User: How does this starting nanobody sit on its target, a caspase recruitment domain-containing protein from Plectus sambesii?

Nanobody: QLQLVESGGGLVQAGGSMRLSCAASGSVSGYTVGWHRQAPGKQRELVAAILLNLVDYDDSVKGRFTISRDNTKNTVYLQMNSLKVEDTAVYYCARSGKEVRSDYYWGQGTQVTVSS

Target: MDKQKQKAIEHHNVALINNIDPQAVVDNMFVSLLSLVEKEFIKKSNSTRRDTNCELIFILFRKREELEPFERFVEALKKTDASHKILAKAILKTYKQDKGTTGFETVSRTSLTGAEETNYGLQM

Here is the predicted structure of the unmutated complex.
């Protein structure tokens, strides 16, 4: 996955790992993005929901950009339900702001305190 | 575990307004909170969701309903304006982040009845 797209997801990492239903998102994902083994790993995981979400994000970051892993993830979030669609909007807003500006607006204390709980959060 | 309690439901005339409250026994900050509704004989549907400063609405309620949050009270609100008879339902508050997959913390619901 492209580095600017990874940064947009990492900015929301805490919100994503806490709020994603990993099975539902994988069920709505474009069929060729994840292998059968990767799908089964996520869907049959005995790990916590948060750890399973960390693993899903890690798999997506390792996908080649030509597979469009960011766009496919955002699409899967939108298809899952309105609570996941709000996460997709957050990621897209961050990506568009970073691409359209020098990025200093994404470090606004008010924005980060409200949405992300950190300035630039944890790296995966 | 986390408890959610809805309040503010009742009887209202079409075109009227009502505010629902969802009081949480713990933090709702950093979690998606949604208002859902279930009309008799219908499936439960998500009406509005809030995560931090981001909101989203079902198309049927856009421009009429507003979701908001007060983190100091661990409370989420649904302001309902221009109410229609088809808005009649039991309204449920739900929070994401339950460890059981495809599950939320749910409240007991509050009845909203819109009369013509």
């Amino acid at each position: 996955m492209d580095k600017q797209k990874q940064k947009a997801i990492e900015h929301h990492n805490v919100a994503l790992i806490n709020n994603i239903d990993p099975q539902a998102v994988v069920d709505n994902m474009f069929v060729s993005l994840l292998s059968l083994v990767e799908k089964e790993f996520i869907k049959k995981s005995n790990s916590t929901r948060r750890d399973t979400n960390c693993e899903l994000i890690f798999i997506l970051f390792r996908k080649r950009e030509e597979l469009e892993p960011f766009e496919r993830f955002v699409e899967a979030l939108k298809k899952t339900d309105a609570s996941h669609k709000i996460l997709a909007k957050a990621i897209l807003k961050t990506y568009k702001q970073d691409k359209g500006t020098t990025g200093f607006e994404t470090v606004s204390r008010t924005s980060l305190t409200g949405a992300e709980e950190t300035n630039y959060g944890l790296q995966m | 575990q986390l408890q959610l309690v809805e309040s503010g439901g009742g009887l209202v005339q079409a075109g009227g307004s009502m505010r629902l409250s969802c009081a949480a026994s713990g933090s709702v900050s950093g979690y998606t909170v949604g208002w859902h509704r279930q009309a008799p004989g219908k499936q439960r549907e998500l009406v509005a969701a809030i995560l931090l400063n981001l909101v989203d609405y079902d198309d049927s309620v856009k421009g009429r309903f507003t979701i908001s949050r007060d983190n100091t009270k661990n409370t989420v609100y649904l302001q309902m304006n221009s109410l229609k008879v088809e808005d009649t339902a039991v309204y449920y508050c739900a929070r994401s982040g339950k460890e059981v997959r495809s599950d939320y913390y749910w409240g007991q619901g509050t009845q909203v009845t819109v009369s013509s």

Reply: All structures and outcomes here are predictions, untested by experiment. Numbering runs sequentially along each chain, without an antibody scheme.

In the binder's CDR2, Leu51 and Leu54 cover a helical, hydrophobic patch formed by target Ile86, Leu87 and Ala90, while Asp56 makes a salt bridge with target Lys89. Thr32 in CDR1 rests on target Ser83, and framework Leu46 on target Ala82. In CDR3, Ser102, Tyr104 and the Lys98 backbone hydrogen-bond to target Asp21, Ser83 and Arg49, respectively, and Arg101 lies against target Gln23.

User: What does lysine in place of Ser102 do to the binder?

Reply: Predicted affinity is lower. Serine hydrogen-bonds to target Asp21, whereas the mutant cannot be placed reliably. Lysine's charge complements aspartate, but it may be too long for this spot.

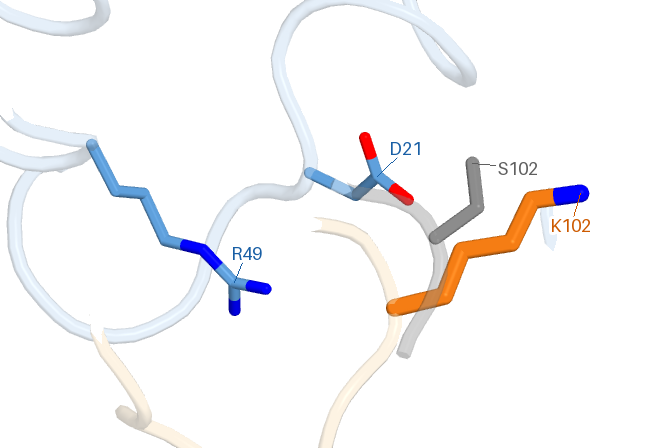
Lysine (orange) in place of binder Ser102 (gray), with target Asp21 and Arg49 (blue). Only one of the repeated predictions is pictured each time, with dashes for its possible hydrogen bonds; a bond that most other predictions lack is treated as absent in the text.

User: And alanine in place of Gly97, in CDR3?

Reply: The modelled interaction gets weaker. Gly97 has no consistent target contact and the mutant's placement is uncertain, so contacts offer no explanation. Perhaps the loop needs glycine's backbone freedom.

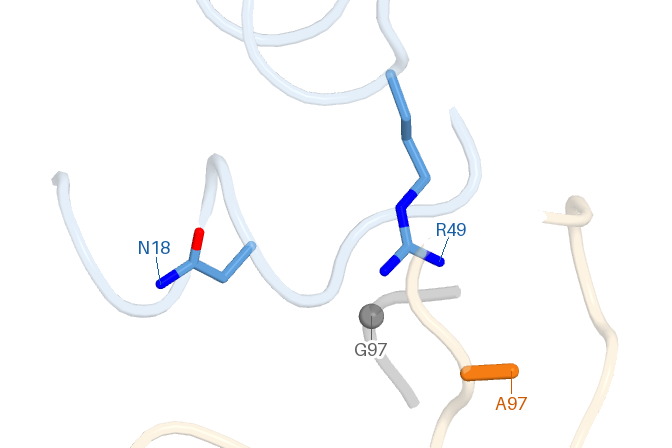
Alanine in place of Gly97, with target Asn18 and Arg49.

User: What about serine in place of Tyr31, in CDR1?

Reply: This mutant is predicted to bind worse. No dependable binding arrangement emerges, although tyrosine makes no lasting target contact. Its ring might support the loop itself.

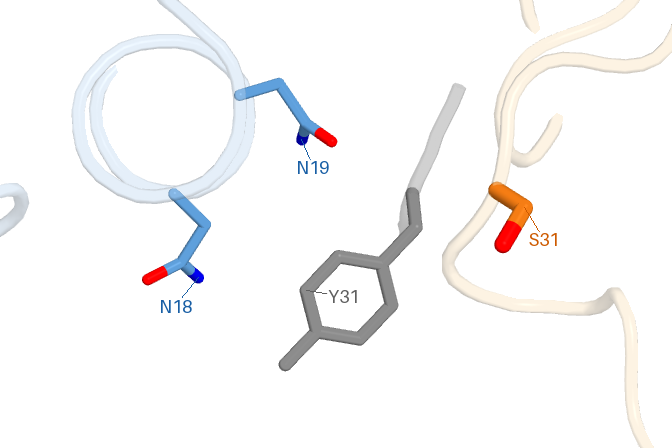
Serine in place of Tyr31, with target Asn18 and Asn19.

User: How does isoleucine in place of Asp56 fare?

Reply: Predicted affinity is far lower. Isoleucine cannot reproduce this CDR2 aspartate's salt bridge to target Lys89. Losing the charge pair is a likely cause, though the mutant's position is unresolved.

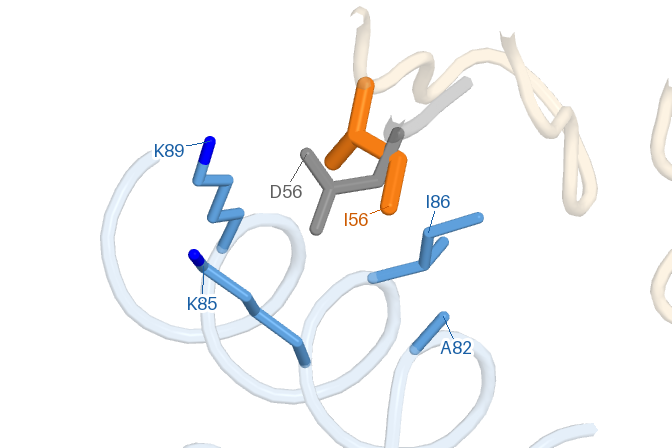
Isoleucine in place of Asp56, with target Ile86 and Lys89.

User: Next door, what about threonine in place of Val55?

Reply: Predicted affinity is essentially unchanged. Valine only grazes target Ile86, and the similarly shaped threonine brushes target Ile86 and Lys89, suggesting a peripheral position. The starting design remains the current lead.

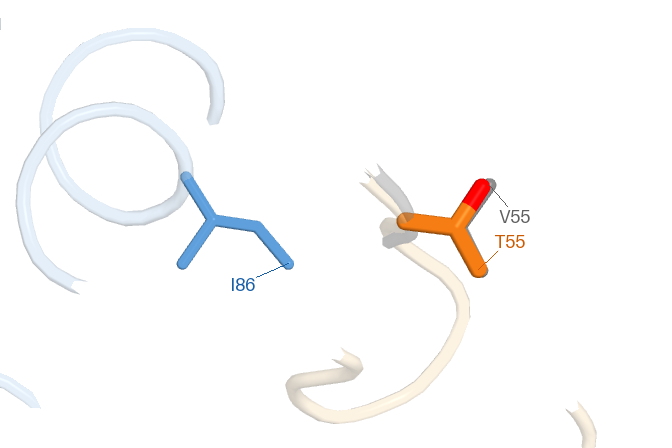
Threonine in place of Val55, with target Ile86.

User: And leucine in place of Ile50, also in CDR2?

Reply: The substitution is computed to be unfavorable. Isoleucine scarcely reaches target Ile86, and the mutant has no clear docking position, leaving the loss unexplained by contacts.

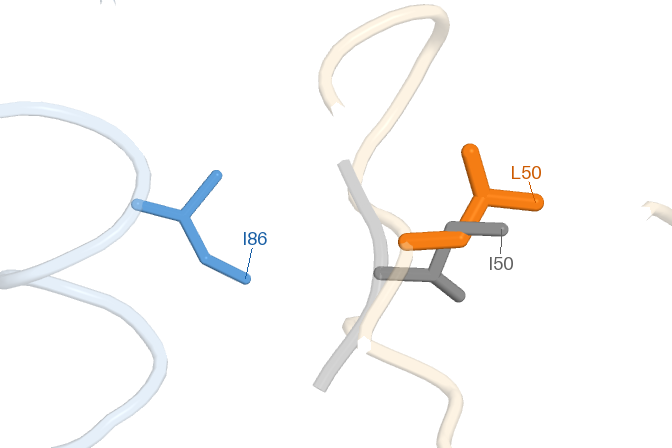
Leucine in place of Ile50, with target Ile86.

User: What happens with alanine in place of Ile50?

Reply: The modelled interaction weakens here too, again without a trustworthy placement. Since both reshaping and shrinking the side chain are costly, isoleucine may brace CDR2, beyond its faint contact with target Ile86.

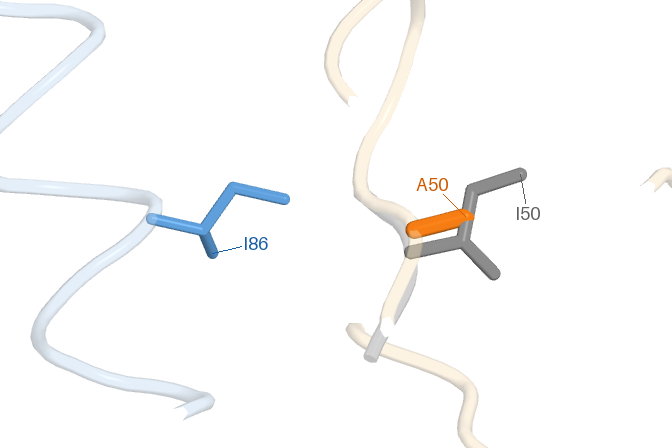
Alanine in place of Ile50, with target Ile86.

User: How about aspartate in place of Leu51?

Reply: It is predicted to bind much worse. Leucine nestles against target Ile86 and Leu87. The mutant's arrangement is uncertain, but burying a charge against those hydrophobic side chains would probably be expensive.

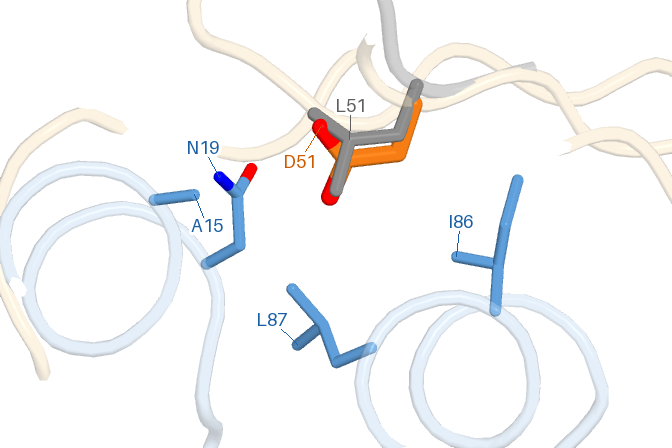
Aspartate in place of Leu51, overlaid on the earlier pose, with target Ile86 and Leu87.

User: What comes of tyrosine in place of Arg101?

Reply: Predicted affinity drops. This CDR3 arginine leans on target Gln23, and without a reliable mutant complex, it is unclear why the aromatic ring serves less well.

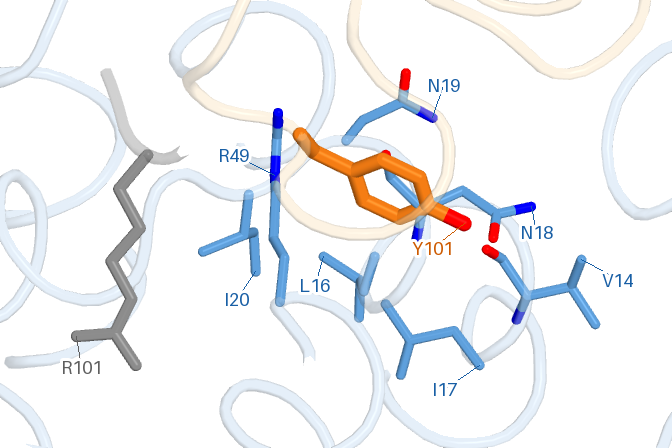
Tyrosine in place of Arg101, overlaid on the earlier pose, with target Asn18, Asn19 and Arg49.

User: And arginine in place of Gly30, in CDR1?

Reply: That is computed to be unfavorable. Glycine just skims target Asn19, and the mutant finds no well-defined position. A long, charged side chain may be hard to accommodate here.

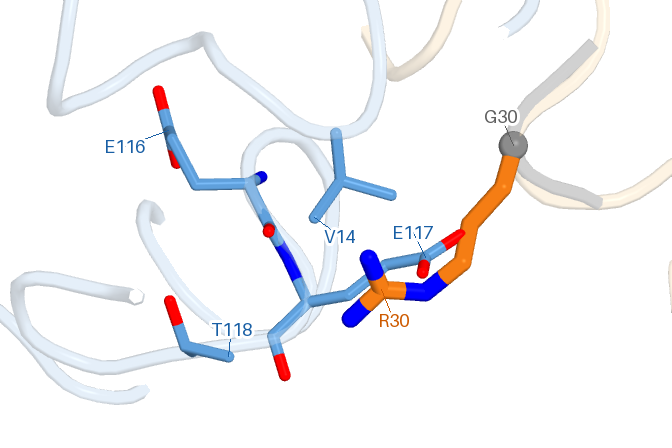
Arginine in place of Gly30, overlaid on the earlier pose, with target Val14, Glu117 and Thr118.

User: What does threonine in place of Ser102 do?

Reply: The modelled interaction gets much stronger, making this the current lead. Threonine keeps the hydrogen bond to target Asp21, while the binder shifts and its Arg101 gains a hydrogen bond to target Asn19. The added methyl group may steady the hydroxyl and the surrounding loop.

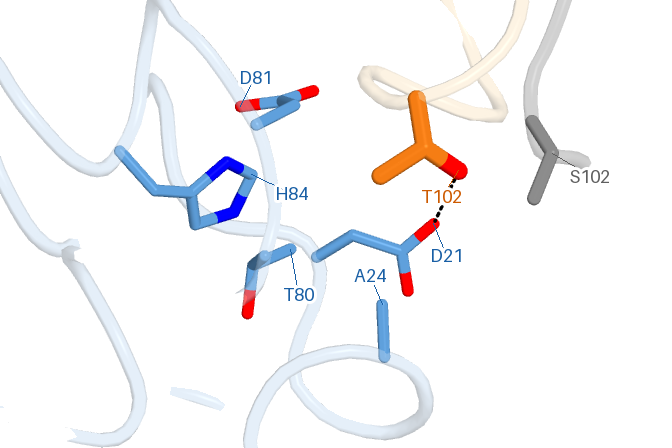
Threonine in place of Ser102, overlaid in the mutant's pose, with target Asp21, Ala24 and His84.

User: On that background, what about tryptophan in place of Leu52, in CDR2?

Reply: Predicted affinity is far lower, so leucine stays. Both side chains touch target Ala15, and tryptophan also reaches target Tyr120, but the binder moves. Its Gly30 and Thr32 backbones gain hydrogen bonds to target Asn19, and its Tyr31 meets target Asn18. Meanwhile, binder Leu51 loses packing against target Asn19, as does Asp56 against target Lys89, and Arg101 loses its hydrogen bond to the target's Asn18 backbone. These losses apparently outweigh the gains.

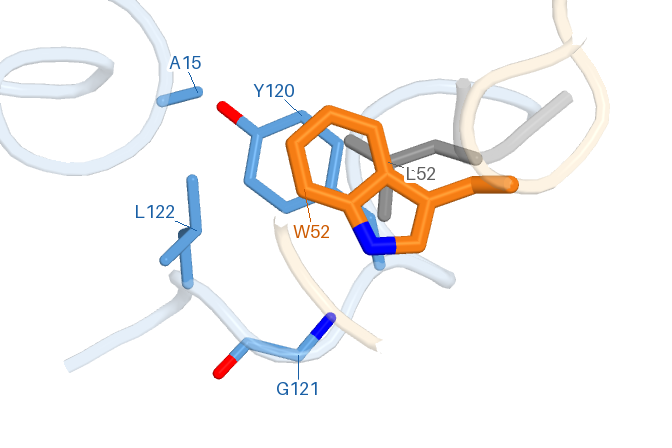
Tryptophan in place of Leu52, overlaid in the mutant's pose, with target Ala15 and Tyr120.

User: And proline in place of Arg101?

Reply: This mutant is predicted to bind better and becomes the current lead, retaining Thr102. Arginine hydrogen-bonds to target Asn19 and the Asn18 backbone, and lies against target Asn19 and Arg49, bringing two positive charges close. Proline gives up those bonds but fits against target Asn19, Asp21 and Arg49, while the binder's Lys98 backbone regains its hydrogen bond to Arg49. Less repulsion and a stiffer loop could both contribute.

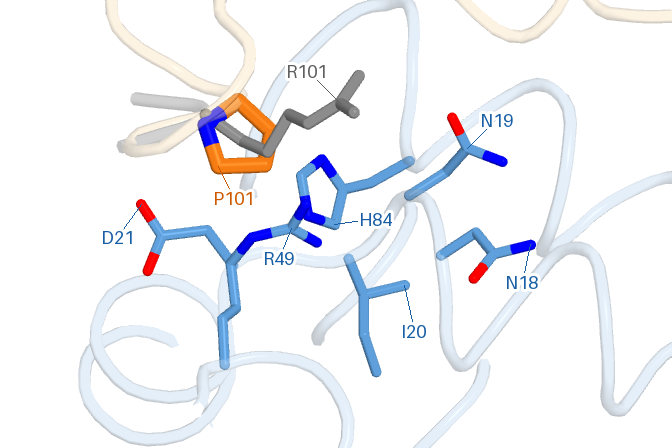
Proline in place of Arg101, with target Asn19, Asp21 and Arg49.

User: How does leucine in place of Thr32 compare?

Reply: Predicted affinity is lower. Threonine both touches and hydrogen-bonds to target Ser83. Leucine keeps the packing and extends to target Ile86, but that seems poor compensation for the missing hydroxyl.

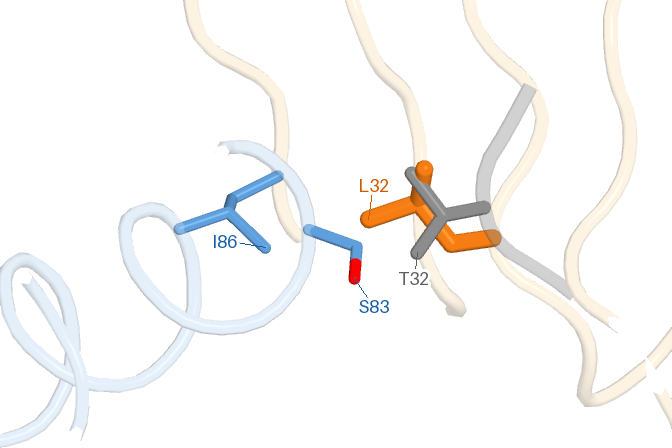
Leucine in place of Thr32, with target Ser83 and Ile86.

User: What about tyrosine in place of Thr102?

Reply: It is computed to be strongly unfavorable. The ring lies against target Asp21 and Arg49, without threonine's hydrogen bond to Asp21. The binder repositions: its Ser96 and the Gly30 and Thr32 backbones gain hydrogen bonds to target Asn19, but its Leu51 and Pro101 lose their packing there, and Leu52 leaves target Ala15. Tyrosine probably holds its hydroxyl too far out for this site.

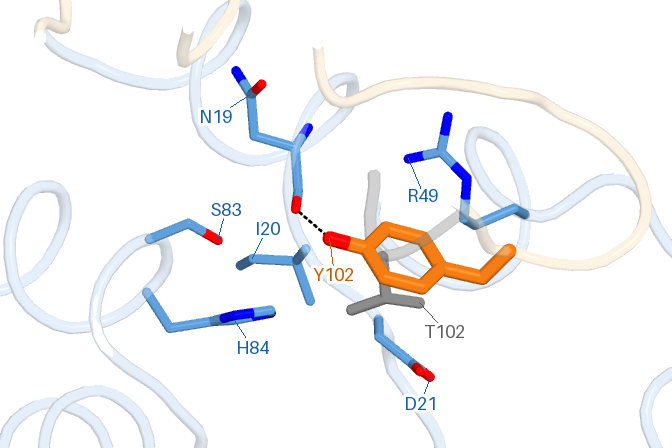
Tyrosine in place of Thr102, overlaid in the mutant's pose, with target Asp21 and Arg49.

User: And isoleucine in place of Lys98?

Reply: The modelled interaction gets weaker. The backbone hydrogen bond to target Arg49 gives way to a glancing contact. Isoleucine branches close to the main chain and may alter its geometry, so even a backbone bond can depend on the side chain.

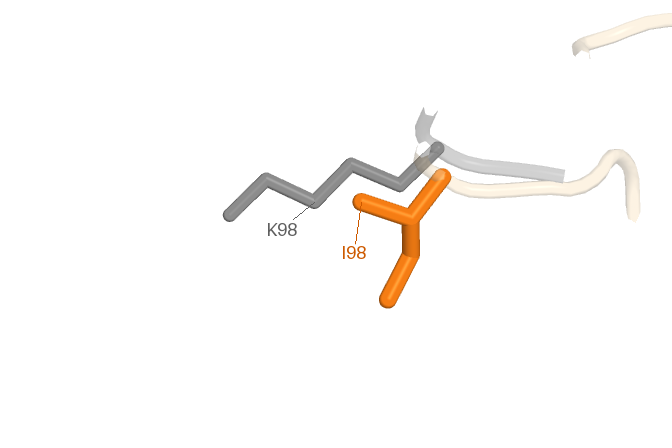
Isoleucine in place of Lys98, with no target residue near enough to draw.

User: What does tryptophan in place of Leu52 do in the current lead?

Reply: Predicted affinity is higher, and the substitution is carried forward. Where leucine meets target Ala15, tryptophan spans target Ala15, Tyr120 and Gln123 and hydrogen-bonds to target Asn19. The binder shifts, and its Gly30 backbone also bonds to Asn19. This mutant differs from the earlier tryptophan mutant only in having Pro101, which may let the large ring settle without sacrificing other contacts.

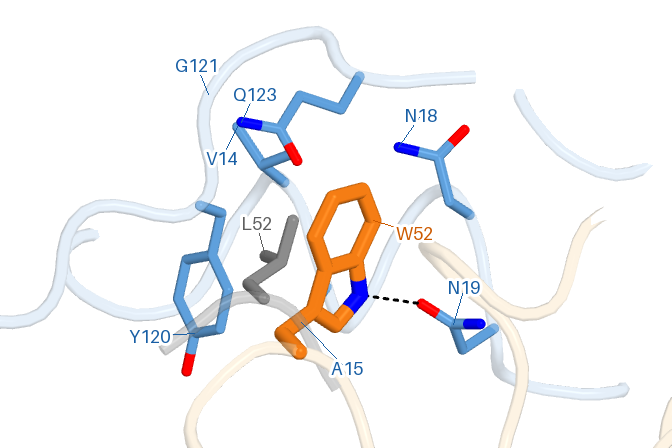
Tryptophan in place of Leu52, with target Ala15, Asn19, Tyr120 and Gln123.

User: And glycine in place of Pro101?

Reply: The mutant is predicted to bind far worse. Proline sits against target Asn19, Asp21 and Arg49, whereas the glycine version has no convincing placement. Removing the ring probably costs both packing surface and rigidity, suggesting that avoiding positive charge is not enough.

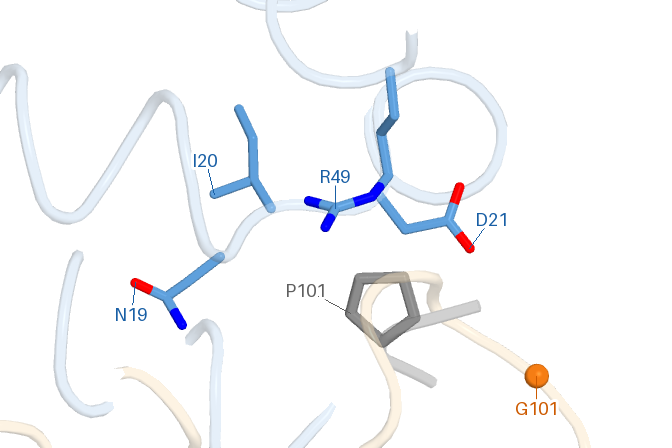
Glycine in place of Pro101, overlaid on the earlier pose, with target Asn19, Asp21 and Arg49.

User: Which design ranks highest overall?

Reply: The one combining Trp52, Pro101 and Thr102. It is predicted to bind far better than the start, and its interface is modelled with confidence.

Its sequence is: QLQLVESGGGLVQAGGSMRLSCAASGSVSGYTVGWHRQAPGKQRELVAAILWNLVDYDDSVKGRFTISRDNTKNTVYLQMNSLKVEDTAVYYCARSGKEVPTDYYWGQGTQVTVSS

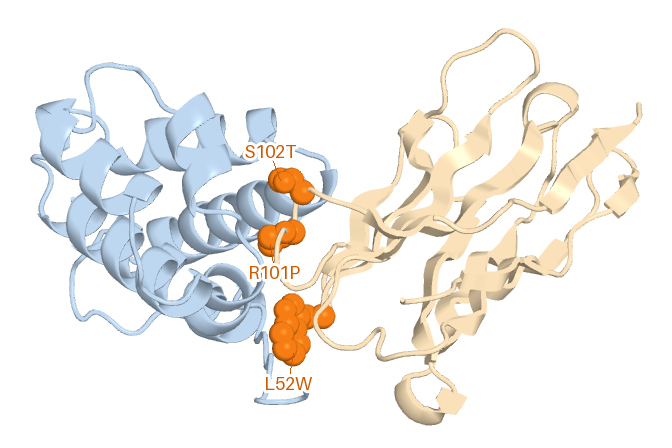
The whole complex, with the target pale blue, the binder pale orange and side chains that differ from the start as orange spheres.

User: What does this target want from a binder?

Reply: The predictions favor hydrophobic side chains at binder positions 51 and 54, covering target Ile86, Leu87 and Ala90. Around them, they favor an acidic residue at 56 for target Lys89 and a small hydroxyl-bearing one at 32 for target Ser83.

In CDR3, they favor threonine at 102 for target Asp21, rigid, uncharged proline at 101, and lysine at 98, whose backbone bonds to target Arg49. Tryptophan at 52 extends the interface to target Tyr120 and Gln123, but is favored alongside Pro101 and disfavored alongside Arg101. Binder Leu46, Asn53 and Tyr104 also contact target Ala82, Thr118 and Asp81, respectively, though no mutant tests their contribution or that of Leu54.

The predictions argue against charge on the hydrophobic patch, long or bulky residues at 102, glycine or tyrosine at 101, and trading polar bonds for hydrophobic bulk. They also favor keeping binder Gly30, Tyr31, Ile50 and Gly97, which may shape the loops despite making little contact in the starting design.